Biochemist: The target is the molybdopterin synthase sulfur carrier subunit from Paracoccaceae: MVEINLWSGLRRLAGDQVVIPVTGSTVRAILDALVAAHPALAPVIKAGVSVSVNGEIVTDLNAPVAETDEVYLIQRIKGG

The starting antibody Fv, numbered sequentially along each chain, is: VH: QVQLQESGPGLVEPSGTLSLTCAVSGGSIADSDGWTWVRQTPGTGLEWIGEIFLKVGTFYNPSLKSRVTISVDKSKNQFSLKLSSVIAADTAAYYCARHDFYGGGFDYWGQGTLVTVSS VL: DIQMTQSPSSLSASVGDRVSITCRASQNINGEVNWYQQKPGKAPKLLINADGELASGVPSRVSGSGSGTDFTLTISSLQSEDFATYYCQQGYVLPLTFGQGTKVEIK

Computed backbone of the complex, before any changes:
């Protein structure tokens, strides 16, 4: 399973867990699995979270994800 | 317990490069947390310079982005700040800090070091 | 950039008083507020993180509340060691920004 690390403030939407194991092989699949497990995250993810895989921000939802990859979900908005 | 300590020259000539190092002990710089530089002056107060998360990415204050570099030396468990083309307004107390990825906030700070830009 | 506006700029109080410091963000910061205490010649010290957790060693008389754009730090019974300047800081929108500070003087 892929372990998703949740940015500060997100655990309130995920049963107070900071690391969520999910099944999936693409960024899209692991985000879908995360929402299925914790539906309260759906609005935040839809509003535009950033996903980092192995220290790199990934914008391609079809990007592959291996079980050994380090996945970080970040709710940080660039100022504008 | 994590401890941070800044080091580097306290005096920098105008147009030169401010260069500071933060030594981290009691924890690994390669974990999930971020490694942050903040500066403080009486006129501008506390100002976030930027931070590096090895697991996430590097982020800079847009007002400084063209002049700032934050980097990590994992073998020494240290991170650094370089600020180029310094001016008098860059005179400040400089702090390194840890950004807690999971809980938020800057939960450990160095003692701070005063850097003066003088002609 | 998000402006973090603290009120008051300074206050004087006696030991035992209840003290409240407010912080207003110029836009919604999704509850991502942190609070710090700073004493002269020292680095800031985290009091309360974005999850509302007290940092290690912070006494329970210190608490945080608020949502949206309005946040409050409260010290329920002021002690002599609480003389300091207090800062709020938002962690939601880059660049991360601090309030201008509130100086608490103990009579």
């Amino acid at each position: 399973m892929v372990e998703i690390n949740l940015w500060s403030g997100l655990r309130r939407l995920a049963g107070d867990q900071v690391v969520i194991p999910v099944t999936g092989s693409t960024v899209r699949a692991i985000l879908d699995a995360l929402v299925a497990a914790h539906p309260a995250l759906a609005p935040v993810i839809k509003a535009g979270v950033s996903v980092s895989v192995n220290g790199e921000i990934v914008t391609d939802l079809n990007a592959p994800v291996a079980e050994t990859d380090e996945v970080y979900l970040i709710q940080r908005i660039k100022g504008g | 317990q994590v401890q941070l300590q800044e080091s580097g020259p306290g005096l920098v000539e105008p147009s030169g490069t401010l260069s500071l190092t933060c030594a981290v002990s009691g924890g690994s710089i390669a974990d999930s947390d971020g490694w942050t530089w903040v500066r403080q002056t009486p006129g501008t107060g506390l100002e976030w310079i930027g931070e590096i998360f090895l697991k996430v990415g590097t982020f800079y204050n847009p007002s400084l982005k063209s002049r700032v570099t934050i980097s990590v030396d994992k073998s020494k468990n240290q991170f650094s700040l370089k600020l180029s083309s310094v001016i008098a307004a860059d005179t400040a107390a400089y702090y390194c800090a840890r950004h807690d990825f999971y809980g938020g906030g800057f939960d450990y700070w160095g003692q701070g070091t005063l850097v003066t830009v003088s002609s | 950039d998000i402006q973090m506006t603290q009120s008051p700029s300074s206050l004087s109080a006696s030991v035992g008083d209840r003290v409240s410091i407010t912080c207003r963000a110029s836009q919604n910061i999704n509850g991502e507020v942190n609070w710090y205490q700073q004493k002269p010649g020292k680095a800031p010290k985290l009091l309360i993180n974005a999850d509302g957790e007290l940092a290690s060693g912070v006494p329970s008389r210190v608490s945080g509340s608020g949502s949206g754009t309005d946040f409050t730090l409260t010290i329920s019974s002021l002690q002599s060691e609480d003389f300091a300047t207090y800062y709020c800081q938002q962690g939601y929108v880059l660049p991360l920004t601090f309030g201008q500070g509130t100086k608490v003087e103990i009579k």

Structural biologist: Every structure and outcome here is computed, not measured.

Biochemist: The first trial pairs heavy F53Y in CDR-H2 with heavy G103R in CDR-H3. What happens?

Structural biologist: The pair is predicted to stabilize the complex and becomes the template, the best design so far. Heavy Phe53 rests against target Trp7; tyrosine, with its added hydroxyl, hydrogen-bonds to it and leans on target Ile74. Heavy Arg103 only grazes the target. The pose shifts too, so neither mutation can be credited alone.

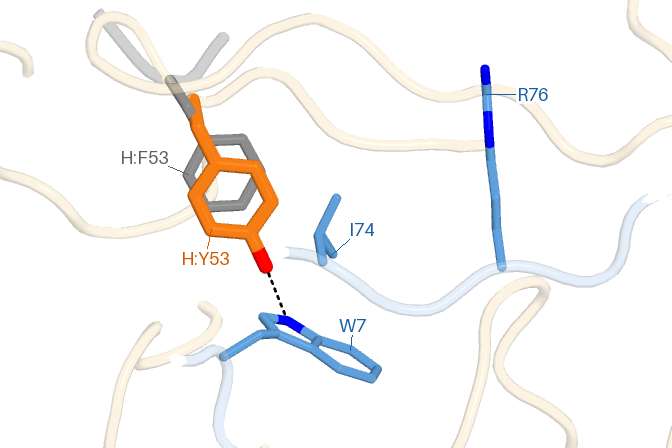
Heavy F53Y, with the old side chain gray, the new one orange, and target Trp7, Ile74 and Arg76 blue. Only one of the repeated predictions is pictured each time, with dashes for its possible hydrogen bonds; a bond that most other predictions lack is treated as absent in the text.

Biochemist: What about heavy V56L and R103E with light N30D?

Structural biologist: They come out behind in the prediction. Heavy Leu56 in CDR-H2 reaches target Ile74, heavy Glu103 forms a salt bridge with target Arg11, and light Asp30 in CDR-L1 meets target Arg12. These look favorable, so the contacts don't explain the loss.

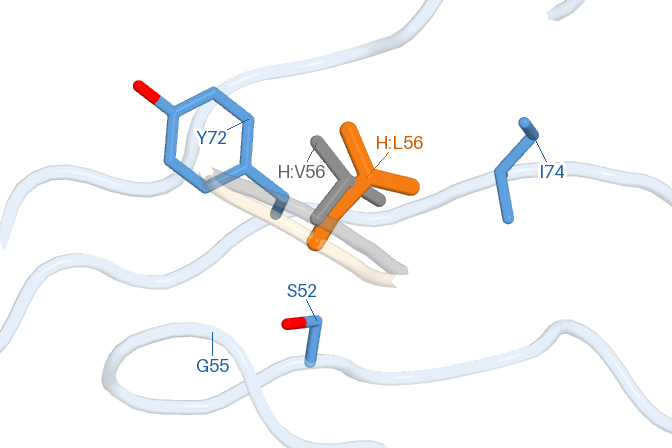
Heavy V56L with target Ser52, Tyr72 and Ile74.

Biochemist: And heavy F101M and G104E in CDR-H3, plus light G91R in CDR-L3?

Structural biologist: That set is predicted to destabilize the complex greatly. Heavy Phe101 lies against target Asn5, Leu6, Trp7 and Tyr72; methionine keeps only the aromatic partners and loses the backbone hydrogen bond to target Ser8. Heavy Glu104 pairs with target Arg11, but light Arg91 brings positive charge near target Arg12, and the pose moves.

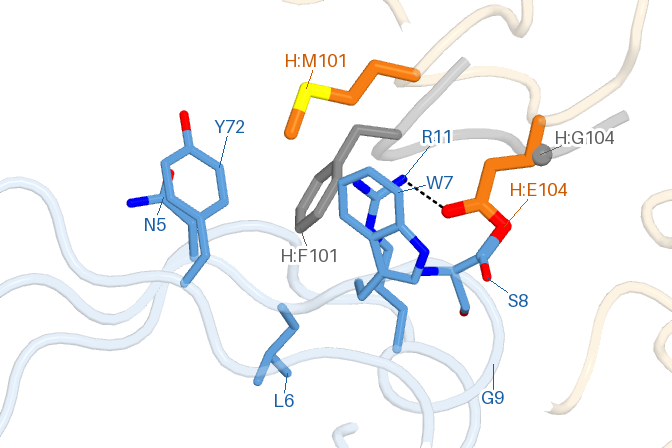
Heavy F101M and G104E with target Asn5, Trp7, Ser8, Arg11 and Tyr72.

Biochemist: How does light G91A do alone?

Structural biologist: It comes out level in the prediction, so the template stays. Like glycine, alanine just brushes target Trp7 and Gly9, suggesting room for a methyl group but little reward.

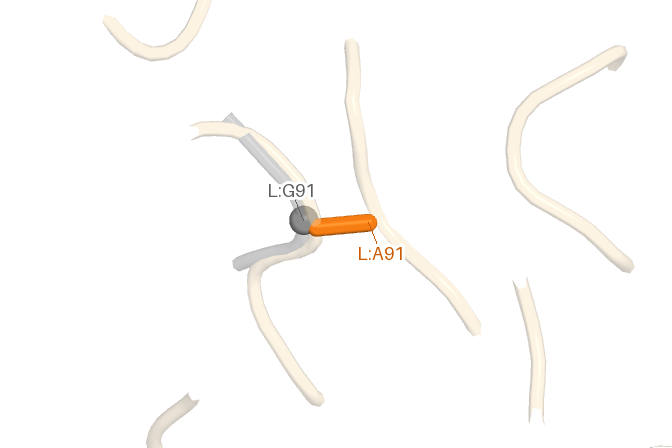
Light G91A, with no target residue close enough to draw.

Biochemist: Suppose heavy Y102G accompanies light N30D.

Structural biologist: The design falls far behind in the prediction. Heavy Tyr102 hydrogen-bonds to target Asn5 and covers both it and target Val18. Glycine offers only a backbone bond to target Arg11. Light Asp30 makes little contact, so the missing ring is the likelier cause.

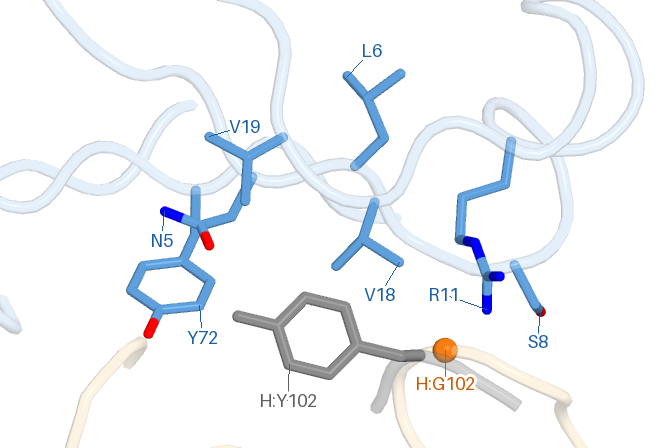
Heavy Y102G with target Asn5, Arg11 and Val18.

Biochemist: What follows from heavy Y102D and R103N with light V93L?

Structural biologist: They are predicted to destabilize the complex severely. The placement is too uncertain to describe new contacts. The mutations remove the heavy Tyr102 ring and alter light Val93, which sits along target Gln75, Arg76 and Ile77, but I can't apportion blame.

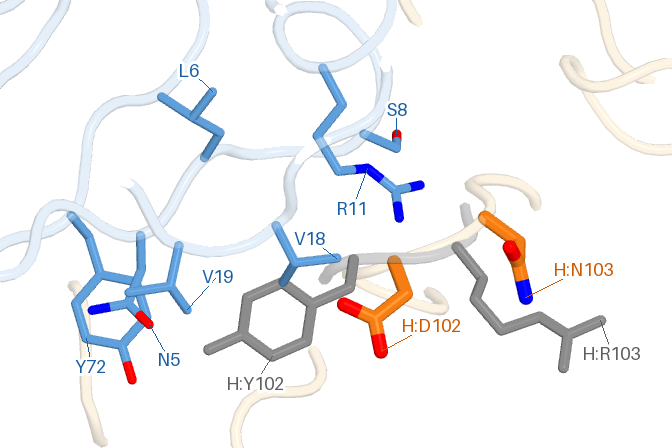
Heavy Y102D and R103N with target Asn5, Ser8, Arg11 and Val18.

Biochemist: Take heavy F101I with light Y92H and L94I, the latter two in CDR-L3.

Structural biologist: This comes out far behind in the prediction, with a shifted pose. Heavy Ile101 loses target Asn5 and Leu6, light His92 loses the backbone bond to target Gln75, and light Ile94 leaves target Trp7 and Ile74. Branching near the backbone may make isoleucine a poor fit at either position.

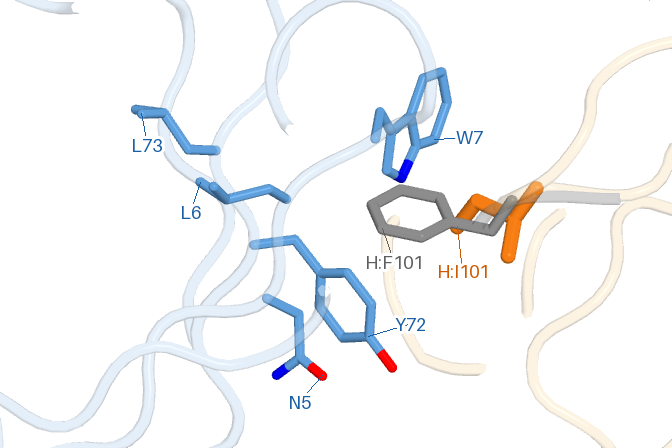
Heavy F101I with target Asn5, Leu6, Trp7 and Tyr72.

Biochemist: How about heavy S32K, E51F and Y102H?

Structural biologist: Together they are predicted to stabilize the complex, and all enter the template. Heavy Glu51 in CDR-H2 has no consistent partner by now, whereas phenylalanine meets target Trp7 and Ile74, plausibly suiting that hydrophobic surface. Heavy His102 keeps a ring against target Asn5 and Val18 and hydrogen-bonds to the target's Leu6 backbone and Ser8. Heavy Lys32 in CDR-H1 only skims target Tyr72, like serine.

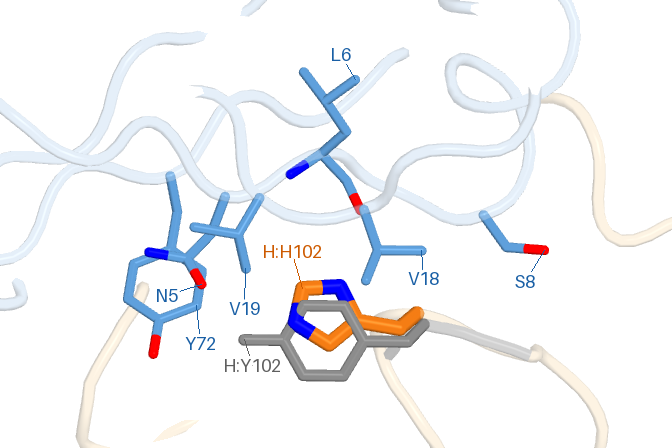
Heavy Y102H with target Asn5, Leu6, Ser8 and Val18.

Biochemist: And heavy F51E and R103G with light E53N?

Structural biologist: A large destabilization of the complex is predicted. Heavy Glu51 gives up target Trp7 and Ile74, while heavy Gly103 removes a positive charge near target Arg11. Light position 53 in CDR-L2 has no lasting contact either way. Losing the phenylalanine is a plausible cause, though it isn't isolated.

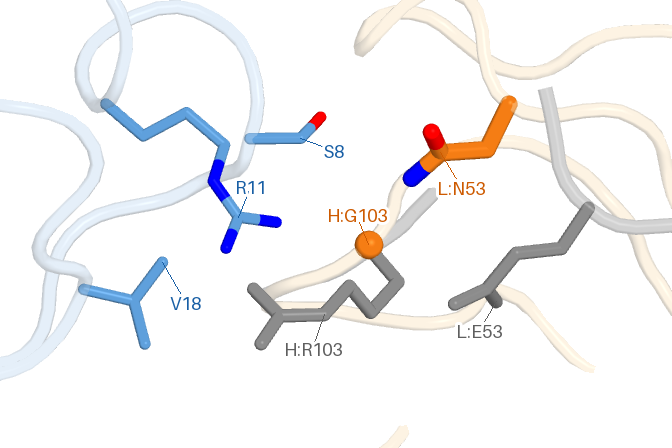
Heavy R103G and light E53N with target Ser8, Arg11 and Val18.

Biochemist: What does heavy G57L do in CDR-H2?

Structural biologist: It puts the design far behind in the prediction. Glycine hardly meets target Gly55, and leucine adds only a faint touch of target Ser52. Direct contacts explain little; perhaps the loop needs glycine's backbone freedom.

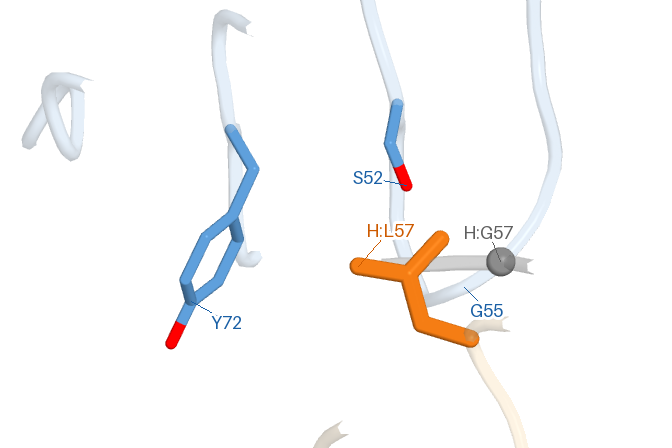
Heavy G57L with target Ser52, Gly55 and Tyr72.

Biochemist: Consider light G91S and P95I.

Structural biologist: The prediction has them about even with the template, which stays. Light Ser91 gains a backbone hydrogen bond to target Ser8, while heavy His102 loses its own. Neither proline nor isoleucine at light position 95 engages the target steadily.

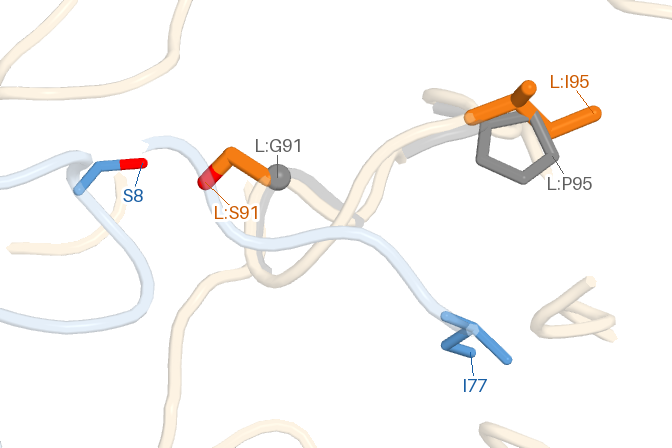
Light G91S and P95I with target Ser8 and Ile77.

Biochemist: Then heavy K55L, in CDR-H2?

Structural biologist: Predicted stability is essentially unchanged, and lysine stays. Leucine loses the salt bridge to target Glu70 but keeps the contact with target Tyr72 and the backbone bond to target Gly55. The charge pair therefore seems dispensable.

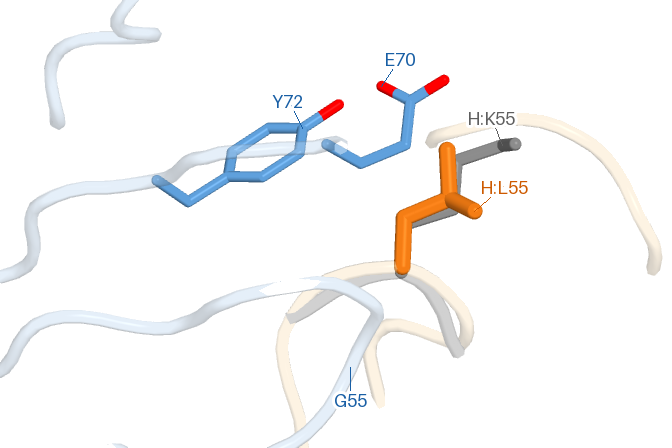
Heavy K55L with target Gly55, Glu70 and Tyr72.

Biochemist: What about heavy G105Y in CDR-H3?

Structural biologist: It comes out ahead in the prediction and joins the template. Neither residue has a steady target contact. Elsewhere, light Gly91 and Tyr92 gain backbone bonds to target Ser8 and Gln75 respectively, while heavy His102 and light Glu32 lose bonds to target Ser8. The effect is presumably indirect, perhaps through bracing the loops.

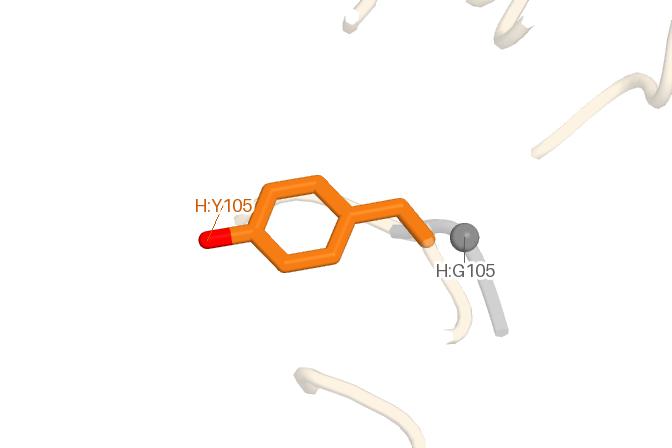
Heavy G105Y, with no target residue near enough to show.

Biochemist: How do light G91E, Y92D and L96R fare in CDR-L3?

Structural biologist: They are predicted to destabilize the complex sharply. Light Asp92 loses tyrosine's backbone bonds to target Trp7 and Gln75 and its close fit to target Gly9. Light Arg96 trades leucine's contact with target Trp7 for a hydrogen bond to target Ser8. Light Glu91 pairs with target Arg11, apparently too little to offset the lost packing.

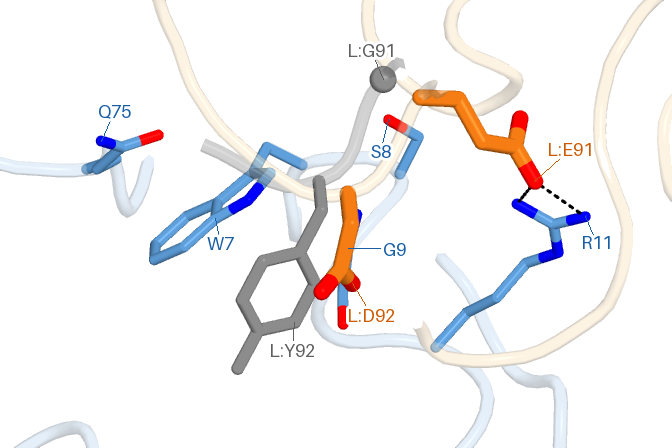
Light Y92D and G91E with target Trp7, Ser8, Gly9, Arg11 and Gln75.

Biochemist: And heavy L54T with light G91V?

Structural biologist: The pair comes out behind in the prediction. Heavy position 54 in CDR-H2 still only grazes target Gly55, and light Val91 keeps the backbone bond to target Ser8. The contacts give no explanation, although valine might crowd a spot that tolerates alanine and serine.

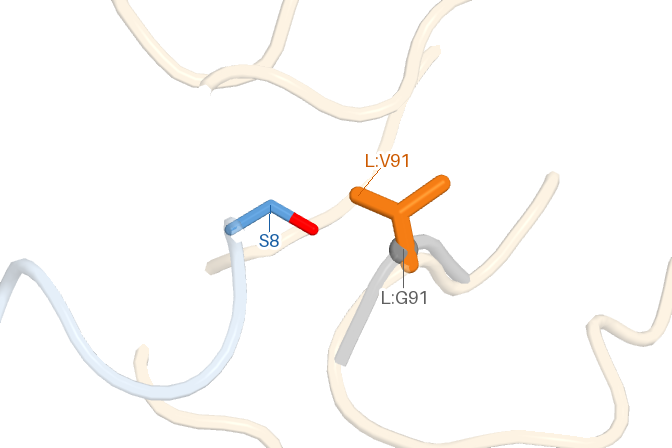
Light G91V with target Ser8.

Biochemist: What of heavy F101P and G104P with light G91E?

Structural biologist: The prediction leaves them far behind. Heavy Pro101 surrenders nearly all of phenylalanine's packing and, lacking an amide hydrogen, cannot donate a backbone bond; the link to target Ser8 disappears. Heavy Pro104 reaches target Trp7 and light Glu91 bonds to target Ser8, seemingly poor compensation.

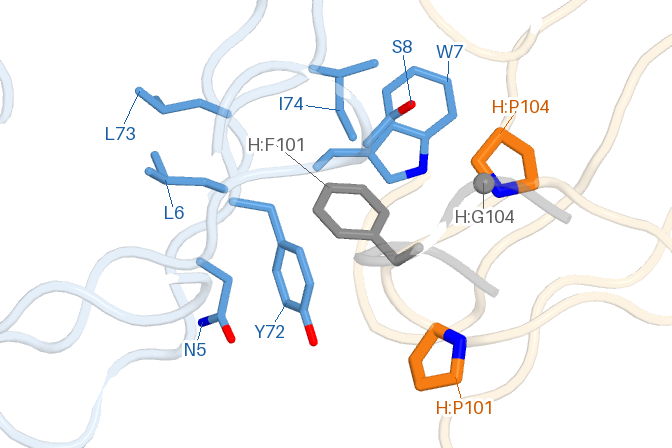
Heavy F101P and G104P with target Asn5, Leu6, Trp7, Ser8 and Tyr72.

Biochemist: What happens with heavy H102Y?

Structural biologist: It comes out level in the prediction, so histidine stays. Tyrosine still covers target Asn5 and Val18, adds target Val19, and hydrogen-bonds to target Asn5 instead of the target's Leu6 backbone. Either ring seems to serve, which suggests the earlier gain owes more to heavy E51F or S32K.

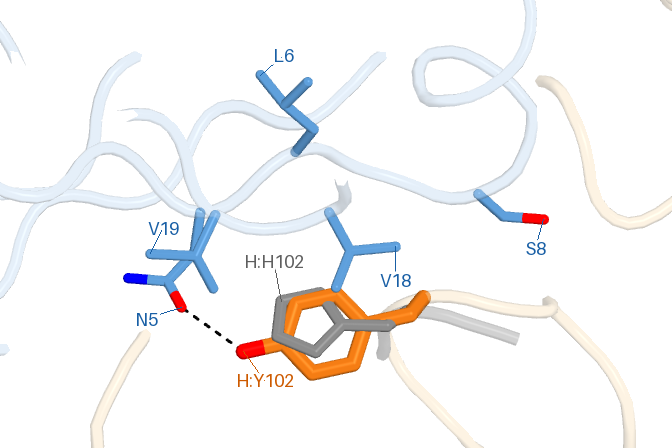
Heavy H102Y with target Asn5, Leu6, Val18 and Val19.

Biochemist: Which design is best overall?

Structural biologist: The one carrying heavy S32K, E51F, F53Y, Y102H, G103R and G105Y, with the light chain unchanged. It comes out far ahead of the start in the prediction, with a confidently modelled interface: VH: QVQLQESGPGLVEPSGTLSLTCAVSGGSIADKDGWTWVRQTPGTGLEWIGFIYLKVGTFYNPSLKSRVTISVDKSKNQFSLKLSSVIAADTAAYYCARHDFHRGYFDYWGQGTLVTVSS VL: DIQMTQSPSSLSASVGDRVSITCRASQNINGEVNWYQQKPGKAPKLLINADGELASGVPSRVSGSGSGTDFTLTISSLQSEDFATYYCQQGYVLPLTFGQGTKVEIK

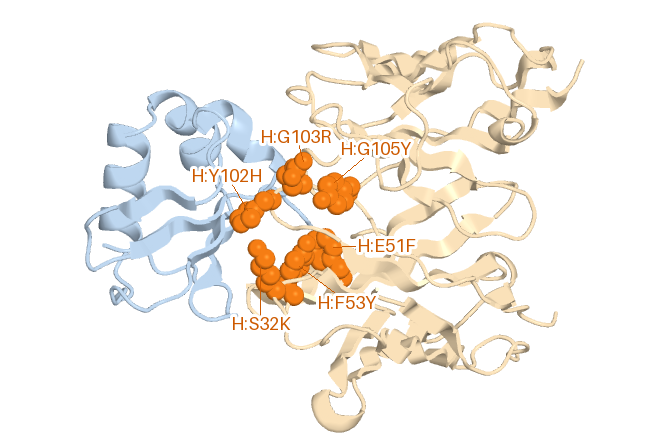
The whole final complex, with the target pale blue, the binder pale orange, and side chains that differ from the start as orange spheres.

Biochemist: So what does this target want from a binder?

Structural biologist: The predictions favor aromatic and hydrophobic side chains around target Trp7, Tyr72 and Ile74, notably heavy Phe51 and Phe101 and light Leu94 and Leu96. They favor histidine or tyrosine at heavy position 102, over target Asn5 and Val18, and backbone bonds from light Tyr92 and Leu94 along the target's Gln75 to Ile77 stretch. Light Glu32 and Asp51 supply acidic partners for target Arg11 and Arg12, but designs adding more acids there fall behind.

They also favor glycine at heavy position 57, tyrosine at heavy 105 and a small residue at light 91. Avoid giving up rings or hydrophobic packing for new charge pairs, bearing in mind that most of that evidence comes from combined mutations.